User: The target is the sulfate transporter/anti-sigma-factor antagonist STAS protein from Rhodospirillales.

Target sequence: MARAPTVVIGFTGAATIRQADDIARQLKQALESSDRIEVDCSGLTEVDVAFIQLILAACKSAEAAGKVLSLSAPAGGALLEILTICGAQDGSRAQFWLEGRTA

Starting binder: SFKSFMELLEELQLEYDWDKGIVKMRISEKIKKKLKESGDFEIIESEKGYVKVKFKSAKNLVNLFKKLYELYKEENS

Predicted structure:
């Protein structure tokens, strides 16, 4: 039985509050188009809490819709730095961020 | 003492309606009062222990949670 294909969303460069509306639009469109979404953060060079918040909101939305959202790889670089400041290891989604598992 | 941003977000027990631009969150009555006093956010439903806030943009949503984190830090300072 065929499933909807995995949609991969890549974010590169800056993912900050200045990009928040564009990030949210991309996440919403991916959730509308597939039951399986992968987020590729490997190209990010600048990240603030806005990106983290929007990814977590997308995780909540995916769960509510019975969909799967995951990172393509464990968080690194600028993303990992912000996650550490935000206390990612203290949350129930630590494996999602730090090991690249499904939400 | 000090809660991380991630711990705050988990305590809020967020529920989203992206199509209507509504977020439901669990907050104390004290924090709710301070949020209302700021005047920066549109509260569309307020009941004991939770609030529903209308957000018109992703920036508006991000700013809501930044404000909540500030209010939480003030309460625990």
């Amino acid at each position: 039985m065929a499933r909807a294909p995995t949609v991969v969303i890549g974010f590169t460069g800056a993912a900050t509050i200045r990009q928040a509306d564009d990030i949210a639009r991309q996440l919403k469109q991916a959730l509308e188009s597939s039951d399986r979404i992968e987020v590729d953060c490997s190209g990010l060079t600048e990240v603030d809490v806005a990106f983290i918040q929007l990814i977590l909101a997308a995780c909540k939305s995916a769960e509510a819709a019975g969909k799967v959202l995951s990172l393509s790889a464990p968080a690194g670089g600028a993303l990992l730095e912000i996650l550490t400041i935000c206390g990612a290891q203290d949350g129930s989604r630590a494996q999602f961020w730090l090991e690249g598992r499904t939400a | 003492s000090f809660k991380s941003f991630m711990e705050l977000l988990e305590e809020l027990q967020l529920e989203y309606d992206w199509d209507k631009g509504i977020v439901k969150m669990r907050i104390s009555e004290k924090i709710k009062k301070k949020l209302k006093e700021s005047g920066d956010f549109e509260i569309i439903e307020s009941e004991k222990g939770y609030v529903k806030v209308k957000f018109k943009s992703a920036k508006n949503l991000v700013n809501l949670f930044k404000k909540l984190y500030e209010l939480y830090k003030e309460e625990n300072s």

All structures and binding effects here are computed predictions, not measurements.

The first mutant changes Leu61 to Lys in binder helix 3, where leucine grazes target Gln53. Verdict?

Model: Predicted to be severely detrimental, with no reliable pose. Lysine probably brings charge into a greasy environment. The starting binder remains the template, the best design so far.

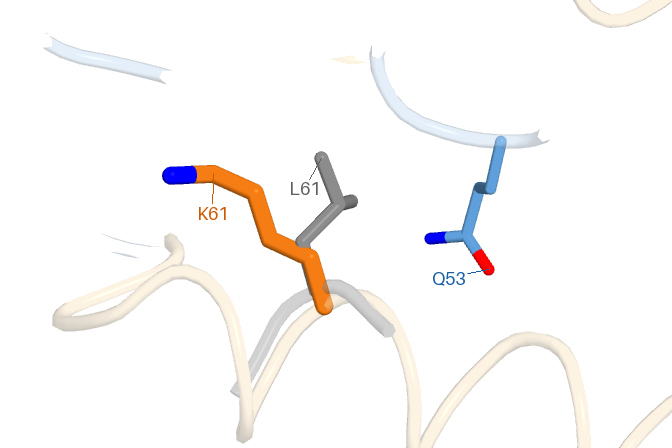
Leu61 to Lys, overlaid on the template's pose near target Gln53, with the old side chain gray, the new orange and target residues blue. In every panel, a dashed line is a polar contact in that particular model; the discussion ignores those that don't recur across predictions.

User: Does Glu7 to Ala with Leu61 to Phe tighten or loosen the modelled complex? Glu7, in helix 1, sits near the like-charged target Asp90.

Model: Neither, so the template stays. Ala7 makes no lasting contact, while Phe61 rests against target Leu54 and Ala57. Both may be tolerated, or their effects may cancel.

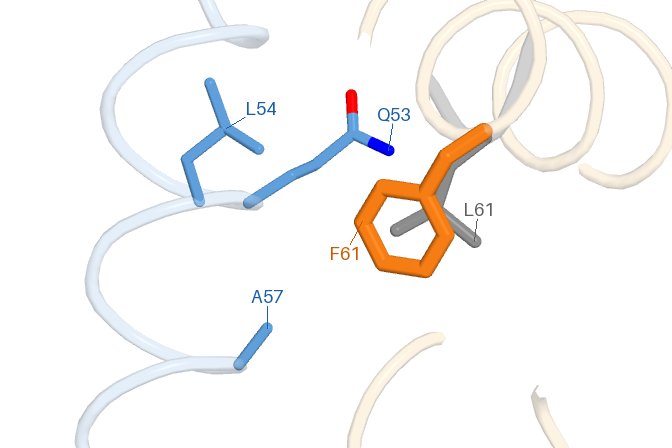
Leu61 to Phe, with target Gln53, Leu54 and Ala57.

User: Is Ser4 to His with Tyr16 to Lys likely to gain or lose affinity? The loop serine brushes target Cys86 and Gly87; the tyrosine, on strand 1, lies against target Ala57 and Lys60.

Model: Likely to lose a great deal, and no dependable pose emerges. Replacing a ring with a positive charge beside target Lys60 could be responsible, though His4 may contribute.

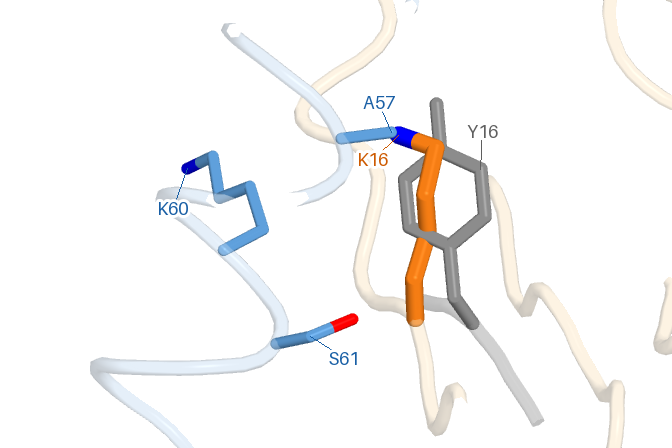
Tyr16 to Lys, with target Ala57, Lys60 and Ser61.

User: Which way does binding move for Lys59 to Phe with Leu61 to Asp? Lys59, in helix 3, touches target Ile17 and Arg18, and its backbone hydrogen-bonds to target Asp21.

Model: Sharply downward in the prediction, without a trustworthy pose. Charge at 61 again looks unwelcome, but losing Lys59 may also matter.

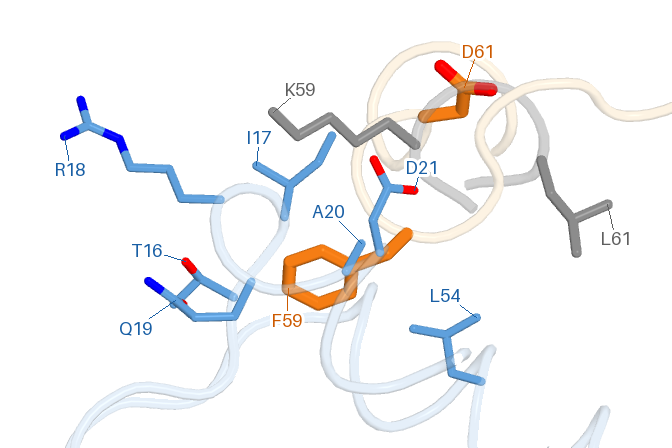
Lys59 to Phe and Leu61 to Asp, overlaid on the template's pose near target Ile17, Arg18, Asp21 and Leu54.

User: Does Glu10 to His with Tyr16 to Leu strengthen or weaken binding? Glu10, in helix 1, sits against target Gly91 and Ser92, hydrogen-bonding to the serine's backbone and side chain.

Model: It is predicted to weaken it, and the pose is uncertain. Histidine may not reproduce those bonds, and leucine lacks tyrosine's flat face; either could explain it.

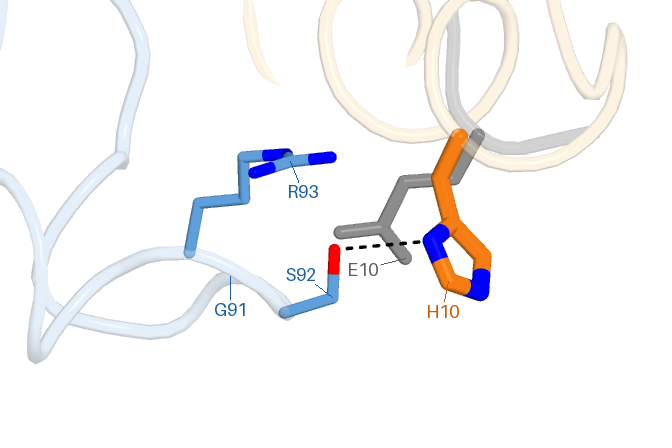
Glu10 to His, with target Gly91, Ser92 and Arg93.

User: How does Phe65 to Leu compare with the template? This helix 3 ring leans on target Gln53.

Model: Its predicted affinity is far higher, making it the new template. Leu65 still meets Gln53, and binder Trp18 gains contact with target Ala24. The smaller side chain may let the surfaces settle together.

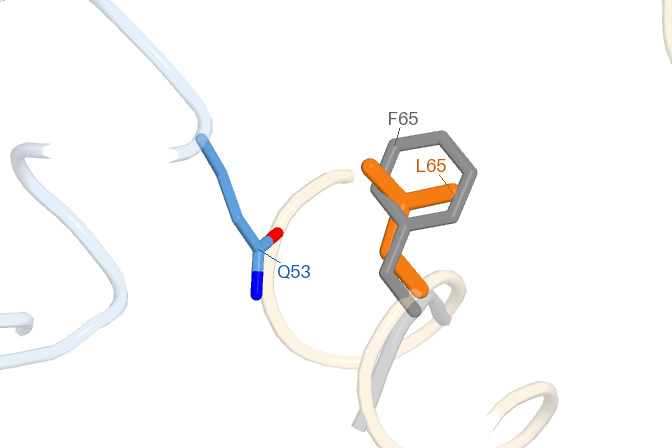
Phe65 to Leu, with target Gln53.

User: Verdict on Glu10 to Tyr with Lys59 to Asp? The originals bond to target Ser92 and Asp21, respectively.

Model: Strongly detrimental in the model, which finds no convincing pose. Tyrosine probably disrupts the Ser92 bonds, and aspartate may repel Asp21.

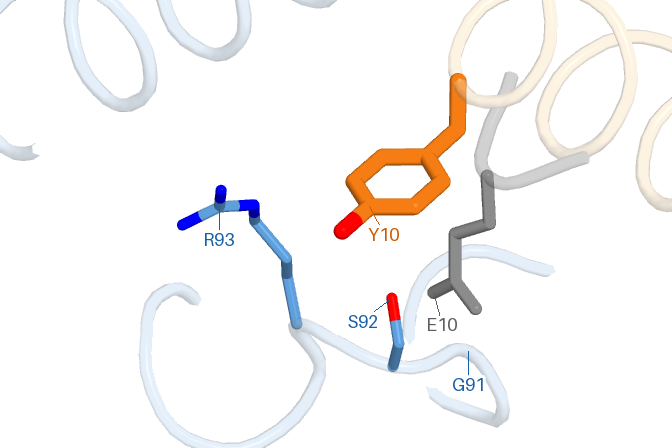
Glu10 to Tyr, with target Gly91, Ser92 and Arg93.

User: Does Lys59 to Gln alone tighten or loosen the complex? In this template, the lysine touches target Ile17 and holds Asp21 through its backbone.

Model: It loosens the modelled complex greatly. Gln59 still touches Ile17, but the Asp21 bond disappears, as does binder Val62's contact with target Leu54. Positive charge near Asp21 may help seat this helix, consistent with the phenylalanine and aspartate mutants.

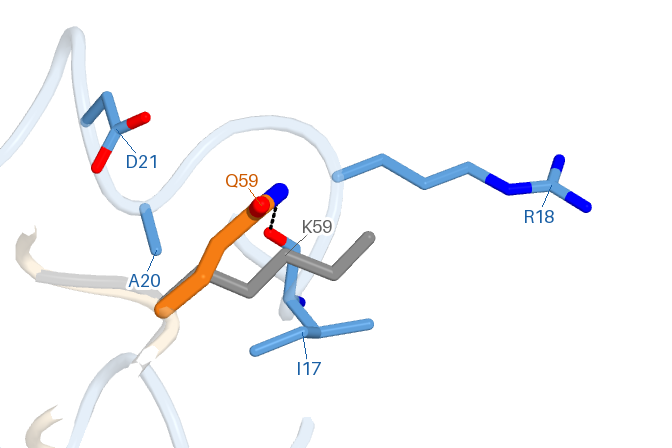
Lys59 to Gln, with target Ile17, Arg18, Ala20 and Asp21.

User: Is Lys66 to Asp likely to gain or lose affinity? This helix 3 lysine rests on target Val49.

Model: Likely to gain, and it becomes the template. Asp66 hydrogen-bonds to target Gln53, whose amide suits a carboxylate partner. That plausibly outweighs binder Met6 losing contact with target Ile52.

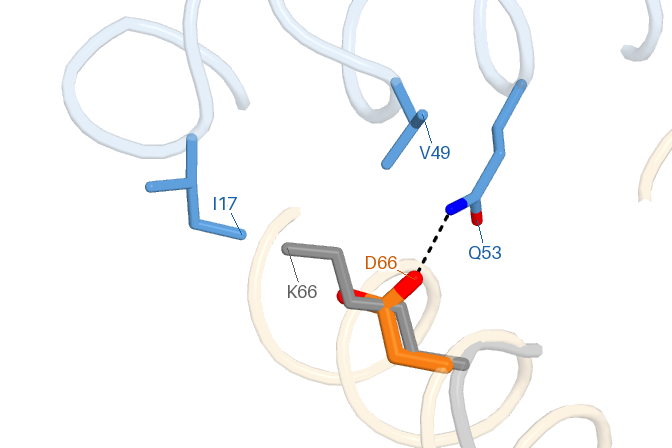
Lys66 to Asp, with target Ile17, Val49 and Gln53.

User: Which way does Ser57 to His move binding? This binder loop serine only skims target Asp21.

Model: Steeply downward, by prediction. His57 also skims Asp21, and binder Met6 regains target Ile52, so contacts don't explain the drop. A small serine may help start helix 3.

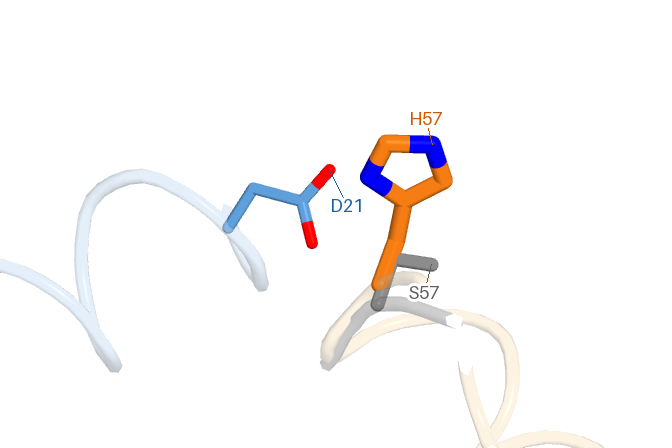
Ser57 to His, with target Asp21.

User: Does Leu14 to Glu strengthen or weaken binding? This loop leucine lies against target Lys60 and bonds to it through the backbone.

Model: It is predicted to weaken it considerably. Glu14 forms no salt bridge and loses both interactions. Helix 1 gains contacts, but binder Val62 leaves target Gln53. Leucine's nonpolar bulk probably positions the loop.

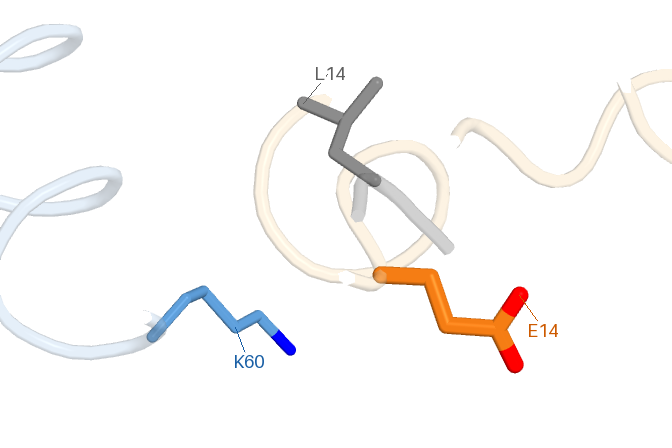
Leu14 to Glu, with target Lys60.

User: How does Glu75 to Leu compare with the template? This helix 3 glutamate has no stable target contact.

Model: It matches closely in predicted affinity and is not kept. Binder Met6 gains target Gly87 and binder Trp18 loses target Ala24, but Leu75 itself seems too distant to matter.

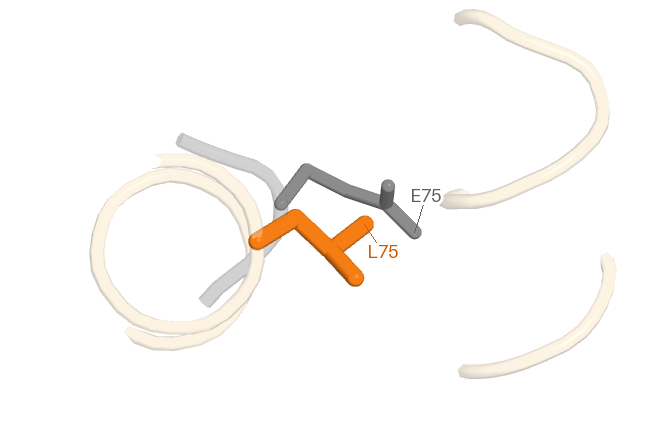
Glu75 to Leu, with no target residue close enough to draw.

User: Verdict on Glu10 to Gln, at the residue doubly bonded to target Ser92?

Model: Highly detrimental, according to the prediction. Gln10 keeps the bond to Ser92's backbone but loses the other, along with the packing on target Gly91 and Ser92. Since glutamine is nearly the same size, the carboxylate itself seems important, which fits the histidine and tyrosine mutants too.

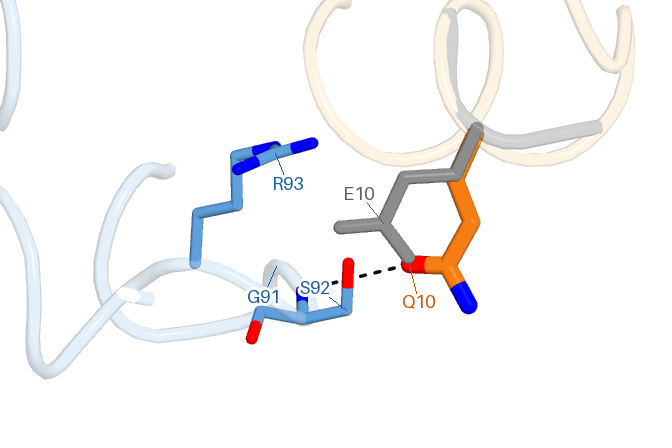
Glu10 to Gln, with target Gly91, Ser92 and Arg93.

User: Does Ser4 to Thr with Asn63 to Glu tighten or loosen the complex? Ser4 brushes target Cys86 and Gly87; Asn63, in helix 3, grazes target Ile17.

Model: It tightens the modelled complex, and both mutations enter the template. Thr4 hydrogen-bonds to Cys86's backbone and nestles against Gly87, which binder Met6 now also touches. Glu63 remains marginal. Threonine's methyl may steady its hydroxyl, though neither mutation is tested alone.

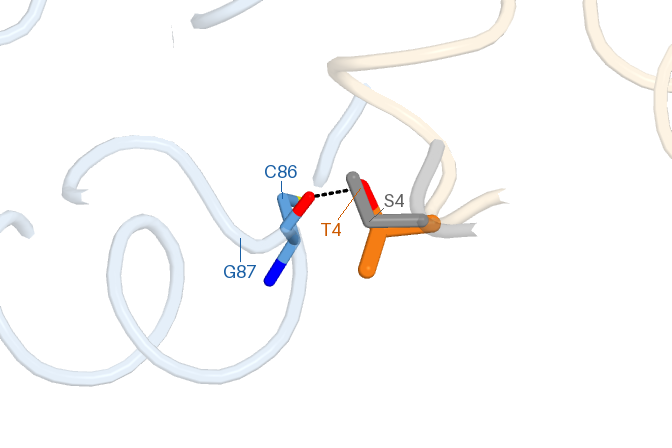
Ser4 to Thr, with target Cys86 and Gly87.

User: Is Phe5 to Arg with Leu9 to Thr, both in helix 1, likely to gain or lose affinity? Phe5 covers target Val49, Gln53 and Cys86; Leu9 lightly touches target Gln53 and Leu56.

Model: Likely to gain, so both are carried forward. Arg5 retains Val49 and Cys86, Thr9 hydrogen-bonds to Gln53, and binder Met6 recovers target Ile52. Binder Val62 and Asp66 let go of Gln53. Together, the mutations may give that amide a better-placed polar partner.

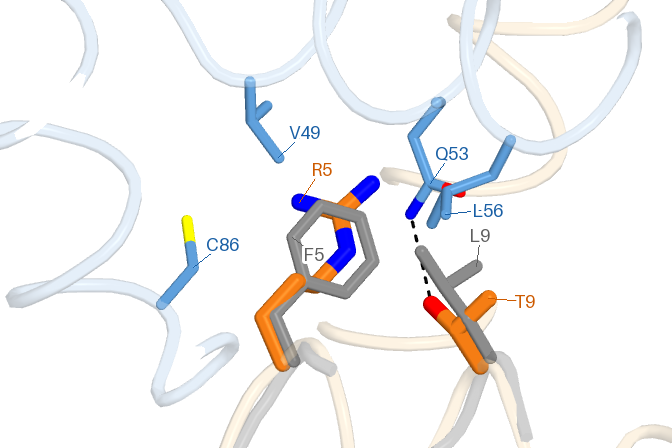
Phe5 to Arg and Leu9 to Thr, with target Val49, Gln53, Leu56 and Cys86.

User: Which way does Lys20 to Arg with Leu61 to Phe move binding? Neither the loop lysine nor the leucine now touches the target consistently.

Model: Downward in the model. Arg20 makes no stable contact, and Phe61 meets target Leu54. Binder Trp18 picks up target Ala57 but loses its bond to target Ser61, perhaps displaced by the larger ring.

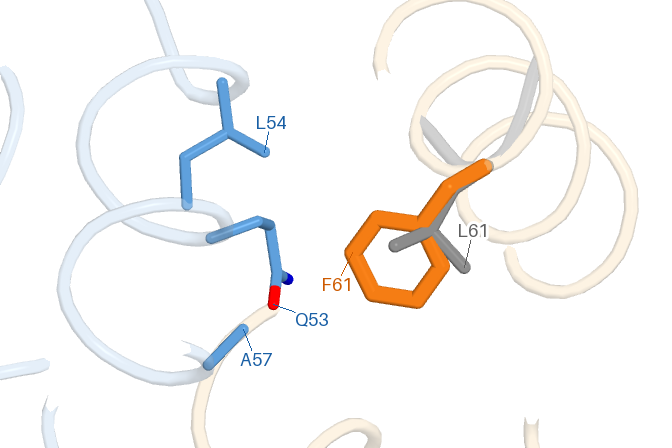
Leu61 to Phe, with target Gln53, Leu54 and Ala57.

User: Does Thr9 to Leu with Leu61 to Phe strengthen or weaken binding? Thr9 bonds to target Gln53, while Leu61 stays clear of the target.

Model: It is predicted to weaken it greatly. Leu9 merely rests on Gln53, which bonds to binder Arg5 instead, and Phe61 touches target Leu54 and Ala57. Binder Trp18 gains target Leu27 and Lys28, while binder Met6 loses target Ile52. Losing threonine's hydroxyl may compound a cost from Phe61.

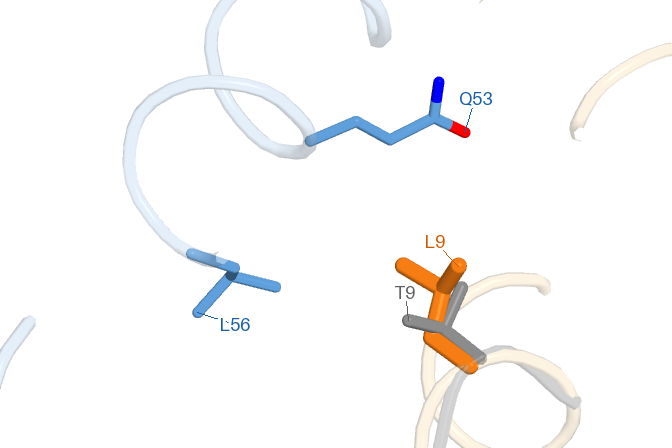
Thr9 to Leu, with target Gln53 and Leu56.

User: How does Arg5 to Phe with Glu42 to Lys compare with the template? Arg5 lies against target Val49 and Cys86; Glu42, in a loop, has no lasting target contact.

Model: It falls short in predicted affinity. Lys42 stays off the target, while Phe5 adds contact with target Gln53. Binder Thr9 loses its Gln53 bond and binder Met6 loses target Ile52. The ring may crowd Gln53, although an effect of Lys42 cannot be excluded.

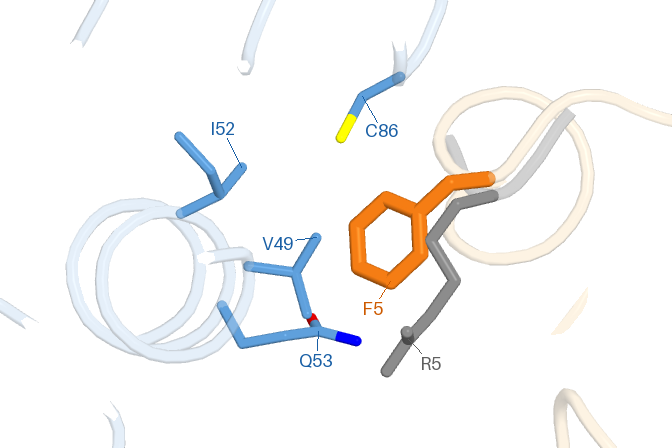
Arg5 to Phe, with target Val49, Ile52, Gln53 and Cys86.

User: Which design is best overall, and what does this target want?

Model: The best carries Ser4 to Thr, Phe5 to Arg, Leu9 to Thr, Asn63 to Glu, Phe65 to Leu and Lys66 to Asp. It is predicted to bind far better than the starting binder, with a confidently modelled interface.

Final binder: SFKTRMELTEELQLEYDWDKGIVKMRISEKIKKKLKESGDFEIIESEKGYVKVKFKSAKNLVELLDKLYELYKEENS

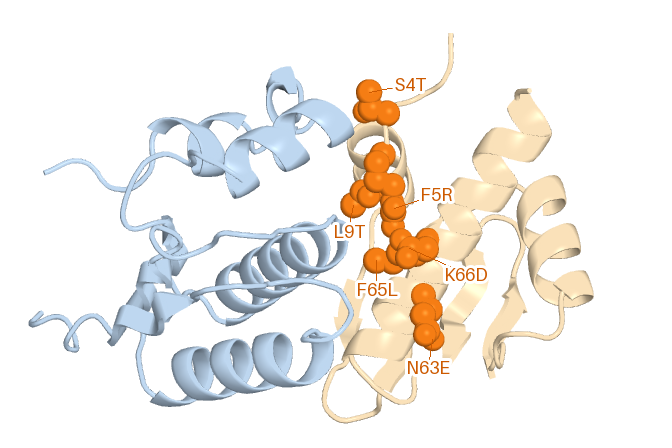
The final complex, with the target pale blue, the binder pale orange and mutated side chains as orange spheres.

Around helix 1, the predictions favor binder Met6 in the nonpolar patch of target Ile52, Leu56 and Cys86 to Ala88, with Thr4 bonding to target Cys86 and a carboxylate at 10 holding target Ser92. Target Gln53 seems to prefer a small polar partner, here binder Thr9, and binder Arg5 and Leu65 nearby rather than aromatic rings.

Further along, they favor keeping binder Leu14 and Tyr16 against target Lys60, and Trp18 bonded to target Ser61. Helix 3 is anchored by the backbones of binder Ala58 and Lys59 at target Asp21, and by nonpolar Val62 against target Ile17, Ala50 and Leu54.

They discourage removing the charge at binder positions 10 or 59, adding charge at 14 or 61, and putting histidine at 57. Phenylalanine at 61 adds contacts, but appears in no mutant with better predicted binding.